Substitutions in a minibinder against replication protein A3

A tyrosine on a helix of replication protein A3, from Percomorphaceae, marks the site reviewed here. Aliphatic side chains share its helix, and the surrounding loops carry aromatic and charged residues. The binder is a 79-residue minibinder that meets this surface with two helices.

Target sequence: MAGILDVPKPRITCSLLSQYISRPVCFVGRVEKVHPTGKTFTVADGEGKIATVELNDPLEEGLSGIVEVIGMVSNKGVLMASTYNLLREDKGIPFDLELYTEALKVIHDFPQHYPFEVAASG

Starting design: SETYEEAYRRELRDIRRAIKLIIIAMLRRAKKGRPVSFRQFKLLIESLPARFVKSPEDMEELIEEGWKLYQEKLKKLFQ

Here is the predicted structure of the unmutated complex.
Amino acid sequence: MAGILDVPKPRITCSLLSQYISRPVCFVGRVEKVHPTGKTFTVADGEGKIATVELNDPLEEGLSGIVEVIGMVSNKGVLMASTYNLLREDKGIPFDLELYTEALKVIHDFPQHYPFEVAASG
Amino acid sequence: SETYEEAYRRELRDIRRAIKLIIIAMLRRAKKGRPVSFRQFKLLIESLPARFVKSPEDMEELIEEGWKLYQEKLKKLFQ
Repeated sequence: MAGILDVPKPRITCSLLSQYISRPVCFVGRVEKVHPTGKTFTVADGEGKIATVELNDPLEEGLSGIVEVIGMVSNKGVLMASTYNLLREDKGIPFDLELYTEALKVIHDFPQHYPFEVAASG
Repeated sequence: SETYEEAYRRELRDIRRAIKLIIIAMLRRAKKGRPVSFRQFKLLIESLPARFVKSPEDMEELIEEGWKLYQEKLKKLFQ
């Protein structure tokens, strides 16, 4: 098992949500729609697939751009966020979600080359 | 029982391997006519989890090594 220090949470895309039910994950996506209550919002990954994020505390203000969500995947495939962070888009250059998603798929297909937990392992 | 130094070196190796796999994805994207800029690459690598490799100098070196390798592979792809 892990040594003295915490391991990073798996980074996943929408296509992997069902493999990570009840597990902590890190999800990066573009905010698409914020529910009027502020309690949920939707995010799109680099393939354009949509996930729903549920918050314990409603958003205090609007949210847009690329977000990193850290939380648990519910039985219904909802991201139950413990926290989220807006990713920095340096000097107007947008974060390349498509490349990020493609990289995660490559990492998932070749888990033996990574120290990160990306793929569901038996 | 792993020392901090051993964990640091292991993480460096693993990040380099991750960068190599990311380069494969970048080459696939370049074949589709949308090559990745240096800033896009840098931002992606900086977003990867790293528990021990926190030195700005080490991270900058990893990014520059990766970009150079990508450019070399890219030239071969389009010769």

All structures and effects on binding are computed, not measured.

Candidate 1. I22K/M26F, in the binder's first helix, is predicted to bind worse than the starting design. Ile22 originally rests on target Ala103 and Met26 on target Leu99. The variant cannot be placed reliably, so a charge against a nonpolar surface and an ill-fitting ring are both possible causes.

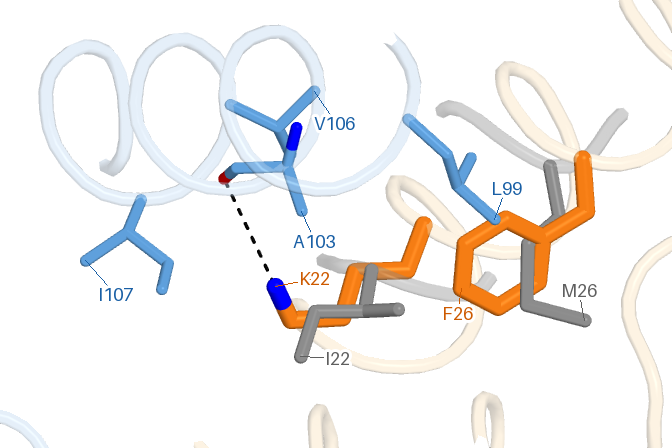
I22K/M26F, with old side chains in gray, new ones in orange, and target Leu99, Ala103, Val106 and Ile107 in blue. Here and below, any dashes link polar atoms that lie close in one sampled model; only those that persist from model to model count as bonds in the text.

Candidate 2. L21F/M26A is predicted to be damaging. On the first helix, it enlarges the leucine lying against target Val106 and Tyr114 and shortens the methionine that reaches target Leu99. No dependable model of the complex results, and this pair alone cannot show which substitution is responsible.

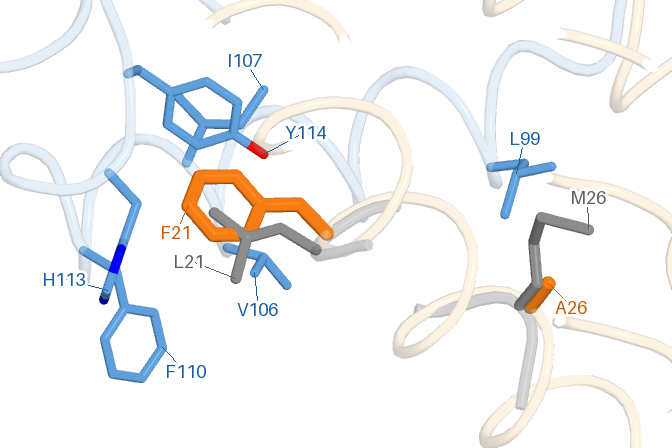
L21F/M26A laid onto the earlier pose, near target Leu99, Val106 and Tyr114.

Candidate 3. With V36F, predicted binding is worse. Val36 sits in the loop between the binder's first two helices and contacts target Leu99. A phenyl ring may be too bulky there, although the variant's placement is too uncertain to confirm this.

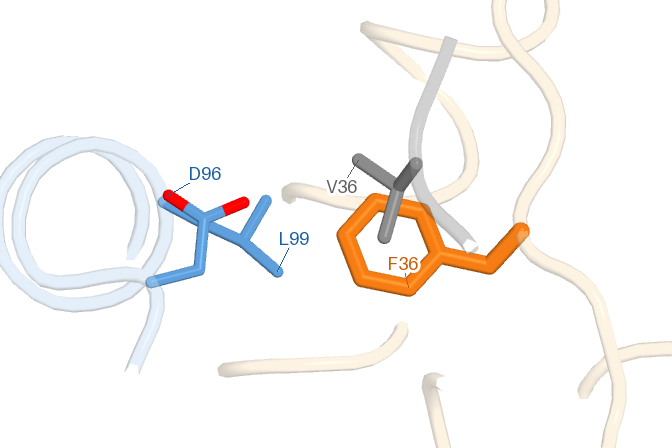
V36F beside target Asp96 and Leu99.

Candidate 4. R51D/F52L, in the second helix, is predicted to be tolerated, with no gain. Arg51 has no stable partner, and Asp51 only grazes target Asn85, while Leu52 gives up the contact of Phe52 with target Leu5. The binder shifts and picks up contacts with target Arg88, Leu104 and Ile107, which may offset that loss.

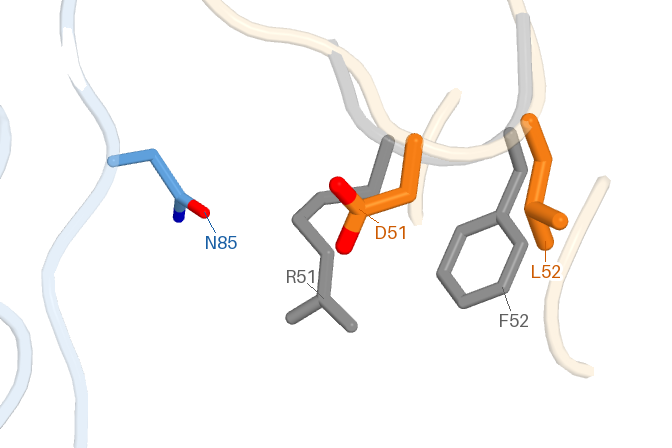
R51D/F52L near target Asn85, with the old binder laid onto the new pose.

Candidate 5. L21F alone leaves predicted binding about the same. As the binder moves, the ring keeps target Tyr114 and trades target Val106 for Ala103, Ile107 and Phe116. This position apparently accepts a larger hydrophobic residue, which suggests that the loss in candidate 2 comes from M26A or from the combination.

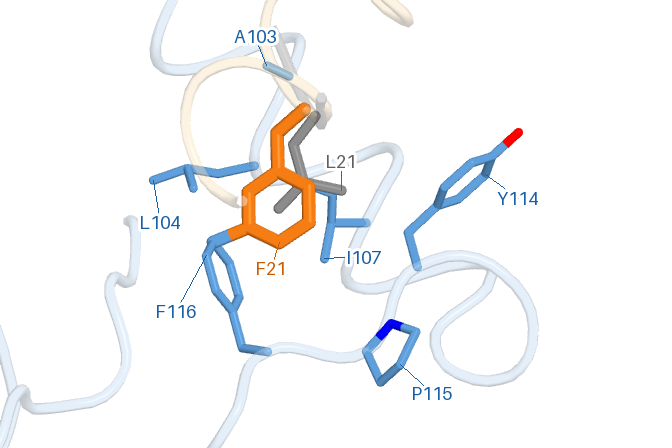
L21F among target Ala103, Ile107, Tyr114 and Phe116, with the old binder laid onto the new pose.

Candidate 6. D14I/F52Q is predicted to be neutral, so the starting design remains the best design so far. In a shifted pose, position 14 on the first helix moves from target Pro115 to Tyr114. Gln52 leaves target Leu5 and merely brushes Gly3 and Ile4, a second sign that the binder's ring at 52 is dispensable.

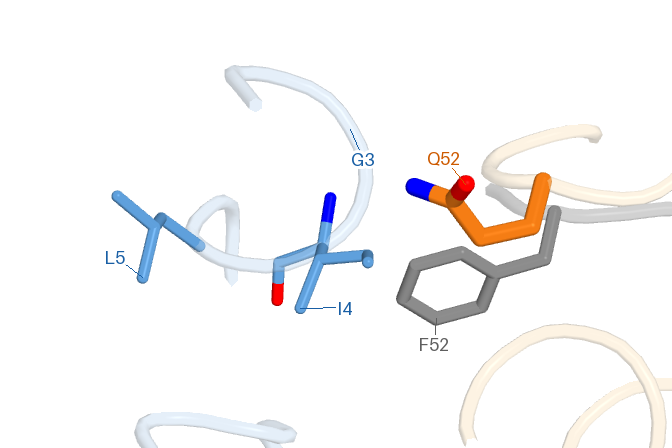
F52Q beside target Gly3, Ile4 and Leu5.

Candidate 7. F52E is predicted to be advantageous and is carried forward. The glutamate loses target Leu5 and finds no lasting partner, so its own contacts do not explain the gain. The benefit may come from the binder settling differently: its Leu21 now meets target His113 and its Gln40 hydrogen-bonds to target Asp96, although its Met26 leaves target Leu99.

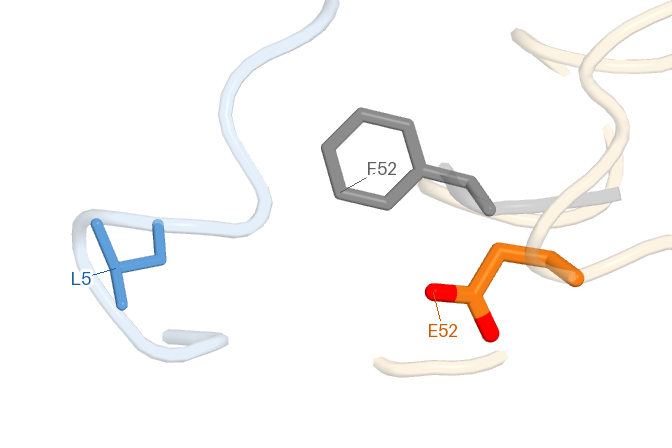
F52E beside target Leu5.

Candidate 8. D14M/Q40E is predicted to bind worse than the F52E design. Met14 touches target Pro115 and Phe116 just as Asp14 does. On the second helix, Glu40 replaces a hydrogen bond to target Asp96 with a negative charge close to that carboxylate. Repulsion is the likelier cause, but the substitutions come together and the pose also changes.

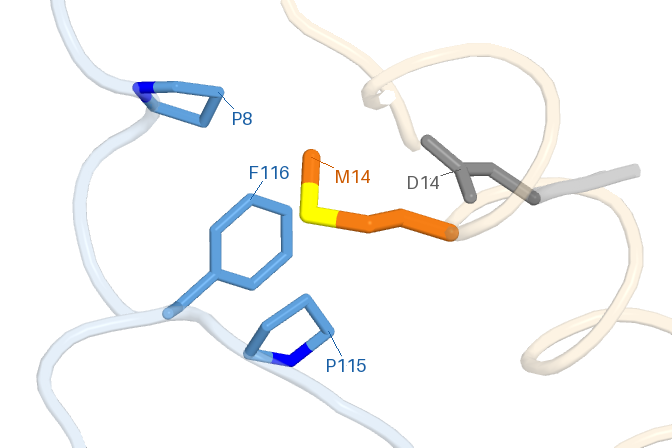
D14M with target Pro8, Pro115 and Phe116.

Candidate 9. I22T is predicted to be tolerated but brings no improvement and is not kept. Ile22 only skims target Ala103 in the best design so far, whereas Thr22 sits against it after a shift that also returns binder Met26 to target Leu99. A smaller, uncharged branched residue seems sufficient here.

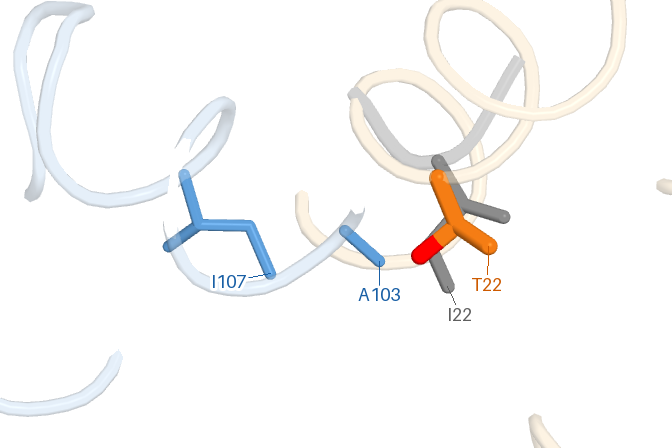
I22T with target Ala103 and Ile107.

Candidate 10. For K32R, the prediction is worse binding. Lys32, on the first helix, forms a salt bridge with target Glu102. Arginine preserves the charge, yet the variant has no trustworthy pose. The contacts offer no explanation, though the broader guanidinium group may fit less well.

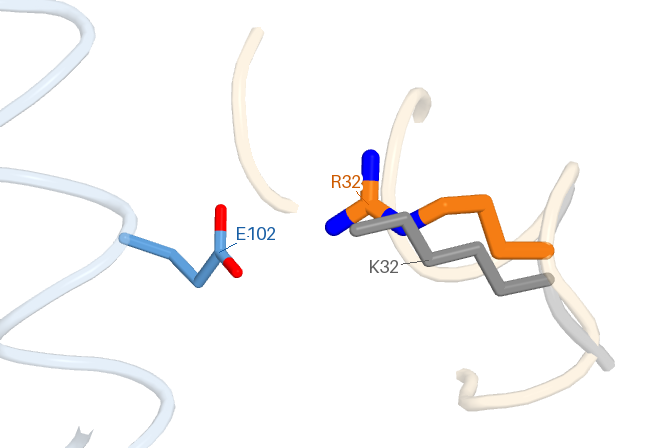
K32R laid onto the earlier pose, beside target Glu102.

Candidate 11. R29Y/L44W is predicted to be severely damaging. Arg29, on the first helix, pairs with target Asp96, while Leu44, on the second, lies against target Leu99 and Tyr100. Tyrosine cannot make that salt bridge, and tryptophan may crowd the target helix. Either could contribute, and there is no reliable structure to inspect.

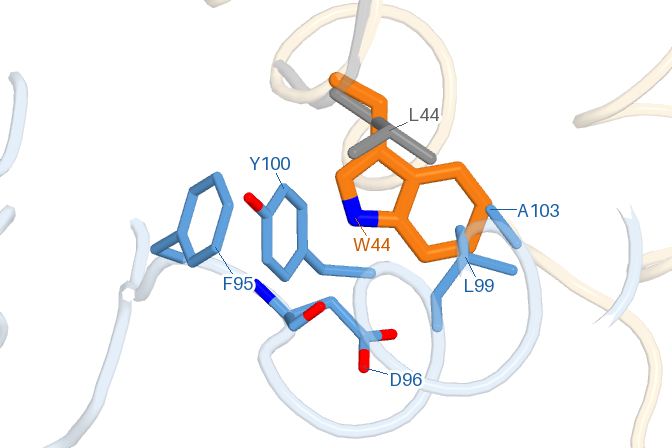
L44W laid onto the earlier pose, near target Phe95, Leu99 and Tyr100.

Candidate 12. Q40S/L43E is predicted to bind far worse. Before the change, Gln40 hydrogen-bonds to target Asp96, and Leu43, a turn along the second helix, lightly touches target Ile93 and Pro94. The new arrangement is uncertain. Serine may be too short for the hydrogen bond, and glutamate may be repelled by the acidic residues of this target loop.

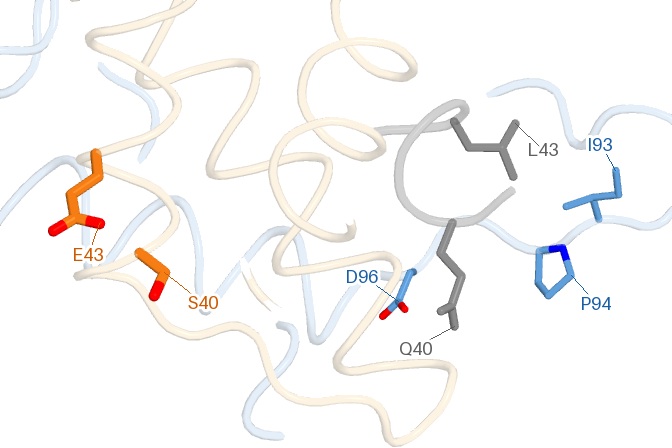
Q40S/L43E laid onto the earlier pose, near target Ile93, Pro94 and Asp96.

Candidate 13. L48F is predicted to bind far better and joins F52E in the best design so far. Leu48, on the second helix, makes no consistent contact, but Phe48 reaches target Arg11, Tyr100 and Ile107. Binder Met26 also regains target Leu99. The larger, flat side chain probably fills a space that leucine leaves open, burying nonpolar surface between the target's helix and its arginine.

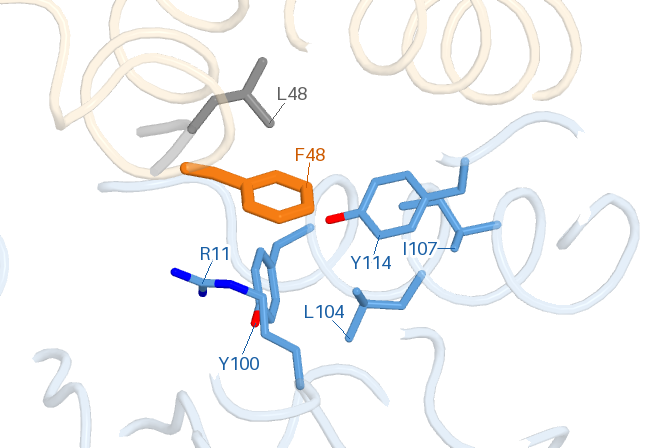
L48F among target Arg11, Tyr100, Leu104, Ile107 and Tyr114.

Candidate 14. S47G/P49F is predicted to be strongly advantageous, and both substitutions are kept. Ser47 rests on target Phe95, whereas Gly47 makes only glancing contacts with target Arg11, Glu68, Leu87 and Phe95. Pro49 has no regular partner, and Phe49 just reaches target Phe116. Elsewhere, binder Ile15, Ile22 and Leu43 gain packing against target Phe116, Ala103 and Ile93, respectively. Removing proline may regularize the second helix and glycine may allow a closer approach, but neither can be credited alone.

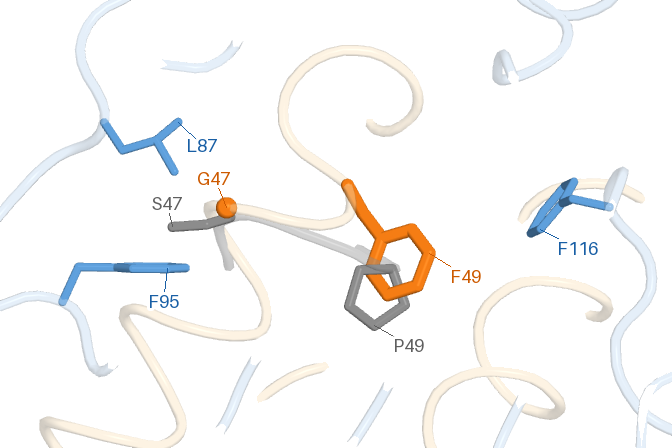
S47G/P49F with target Leu87, Phe95 and Phe116.

Candidate 15. R17K is predicted to make little difference and is not adopted. Both side chains lean from the first helix onto target Pro115, presumably through the aliphatic stretch they have in common.

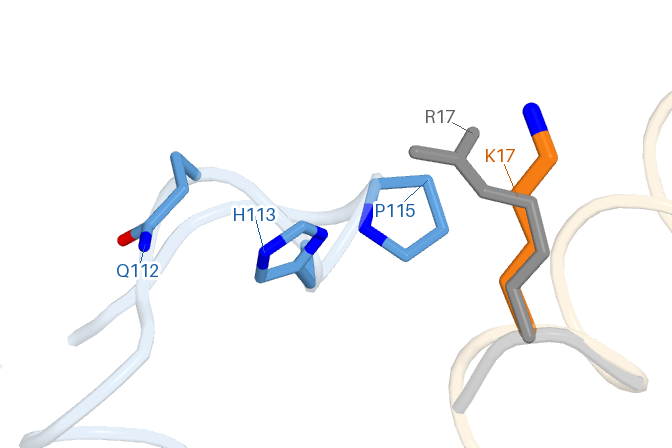
R17K near target Gln112, His113 and Pro115.

Candidate 16. With R28H/F48D, predicted binding is far worse. Arg28, on the first helix, contacts target Val106. Phe48 by now lies among target Arg11, Tyr100, Ala103, Leu104 and Ile107, with a backbone hydrogen bond to Arg11. The variant cannot be positioned with confidence. A small, charged aspartate in that largely nonpolar pocket is the probable cause, though His28 may contribute.

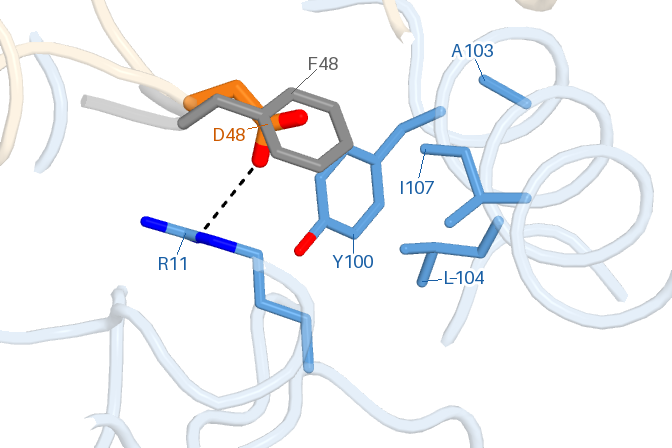
F48D among target Arg11, Tyr100, Ala103, Leu104 and Ile107.

The best design overall is candidate 14, which carries S47G/L48F/P49F/F52E. It is predicted to bind far better than the starting design, and its interface is modelled with confidence.

Final design: SETYEEAYRRELRDIRRAIKLIIIAMLRRAKKGRPVSFRQFKLLIEGFFAREVKSPEDMEELIEEGWKLYQEKLKKLFQ

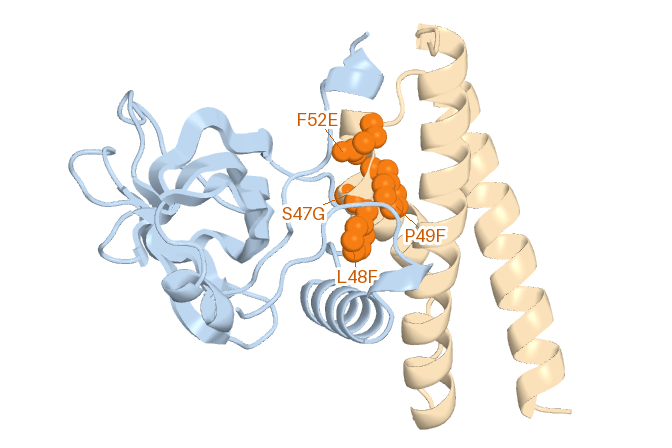
The whole final complex, with the target pale blue, the binder pale orange and the side chains changed by S47G/L48F/P49F/F52E as orange spheres.

The predictions favor a binder that covers the nonpolar face of the target helix around Tyr100. The clearest preference is for phenylalanine at binder position 48, between target Arg11, Tyr100 and Ile107, with Gly47 and Phe49 favored as a pair on either side. Binder Leu44 and Val36 cover target Leu99 and are best left aliphatic, since an aromatic residue fares worse at 36 and, in a double substitution, at 44. Binder position 21 accepts leucine or phenylalanine against target Tyr114, position 22 isoleucine or threonine, and position 17 arginine or lysine.

Around that core, the predictions favor keeping partners for the target's acidic residues: binder Arg29 and Gln40 for Asp96, and lysine over arginine at binder position 32, near target Glu102. Glutamate is preferred to phenylalanine at binder position 52, where it ends up against target Pro8. The changes to avoid are acidic residues at binder positions 40, 43 and 48, lysine at 22, and replacement of Met26 or Arg29, although each of these cautions rests on paired substitutions.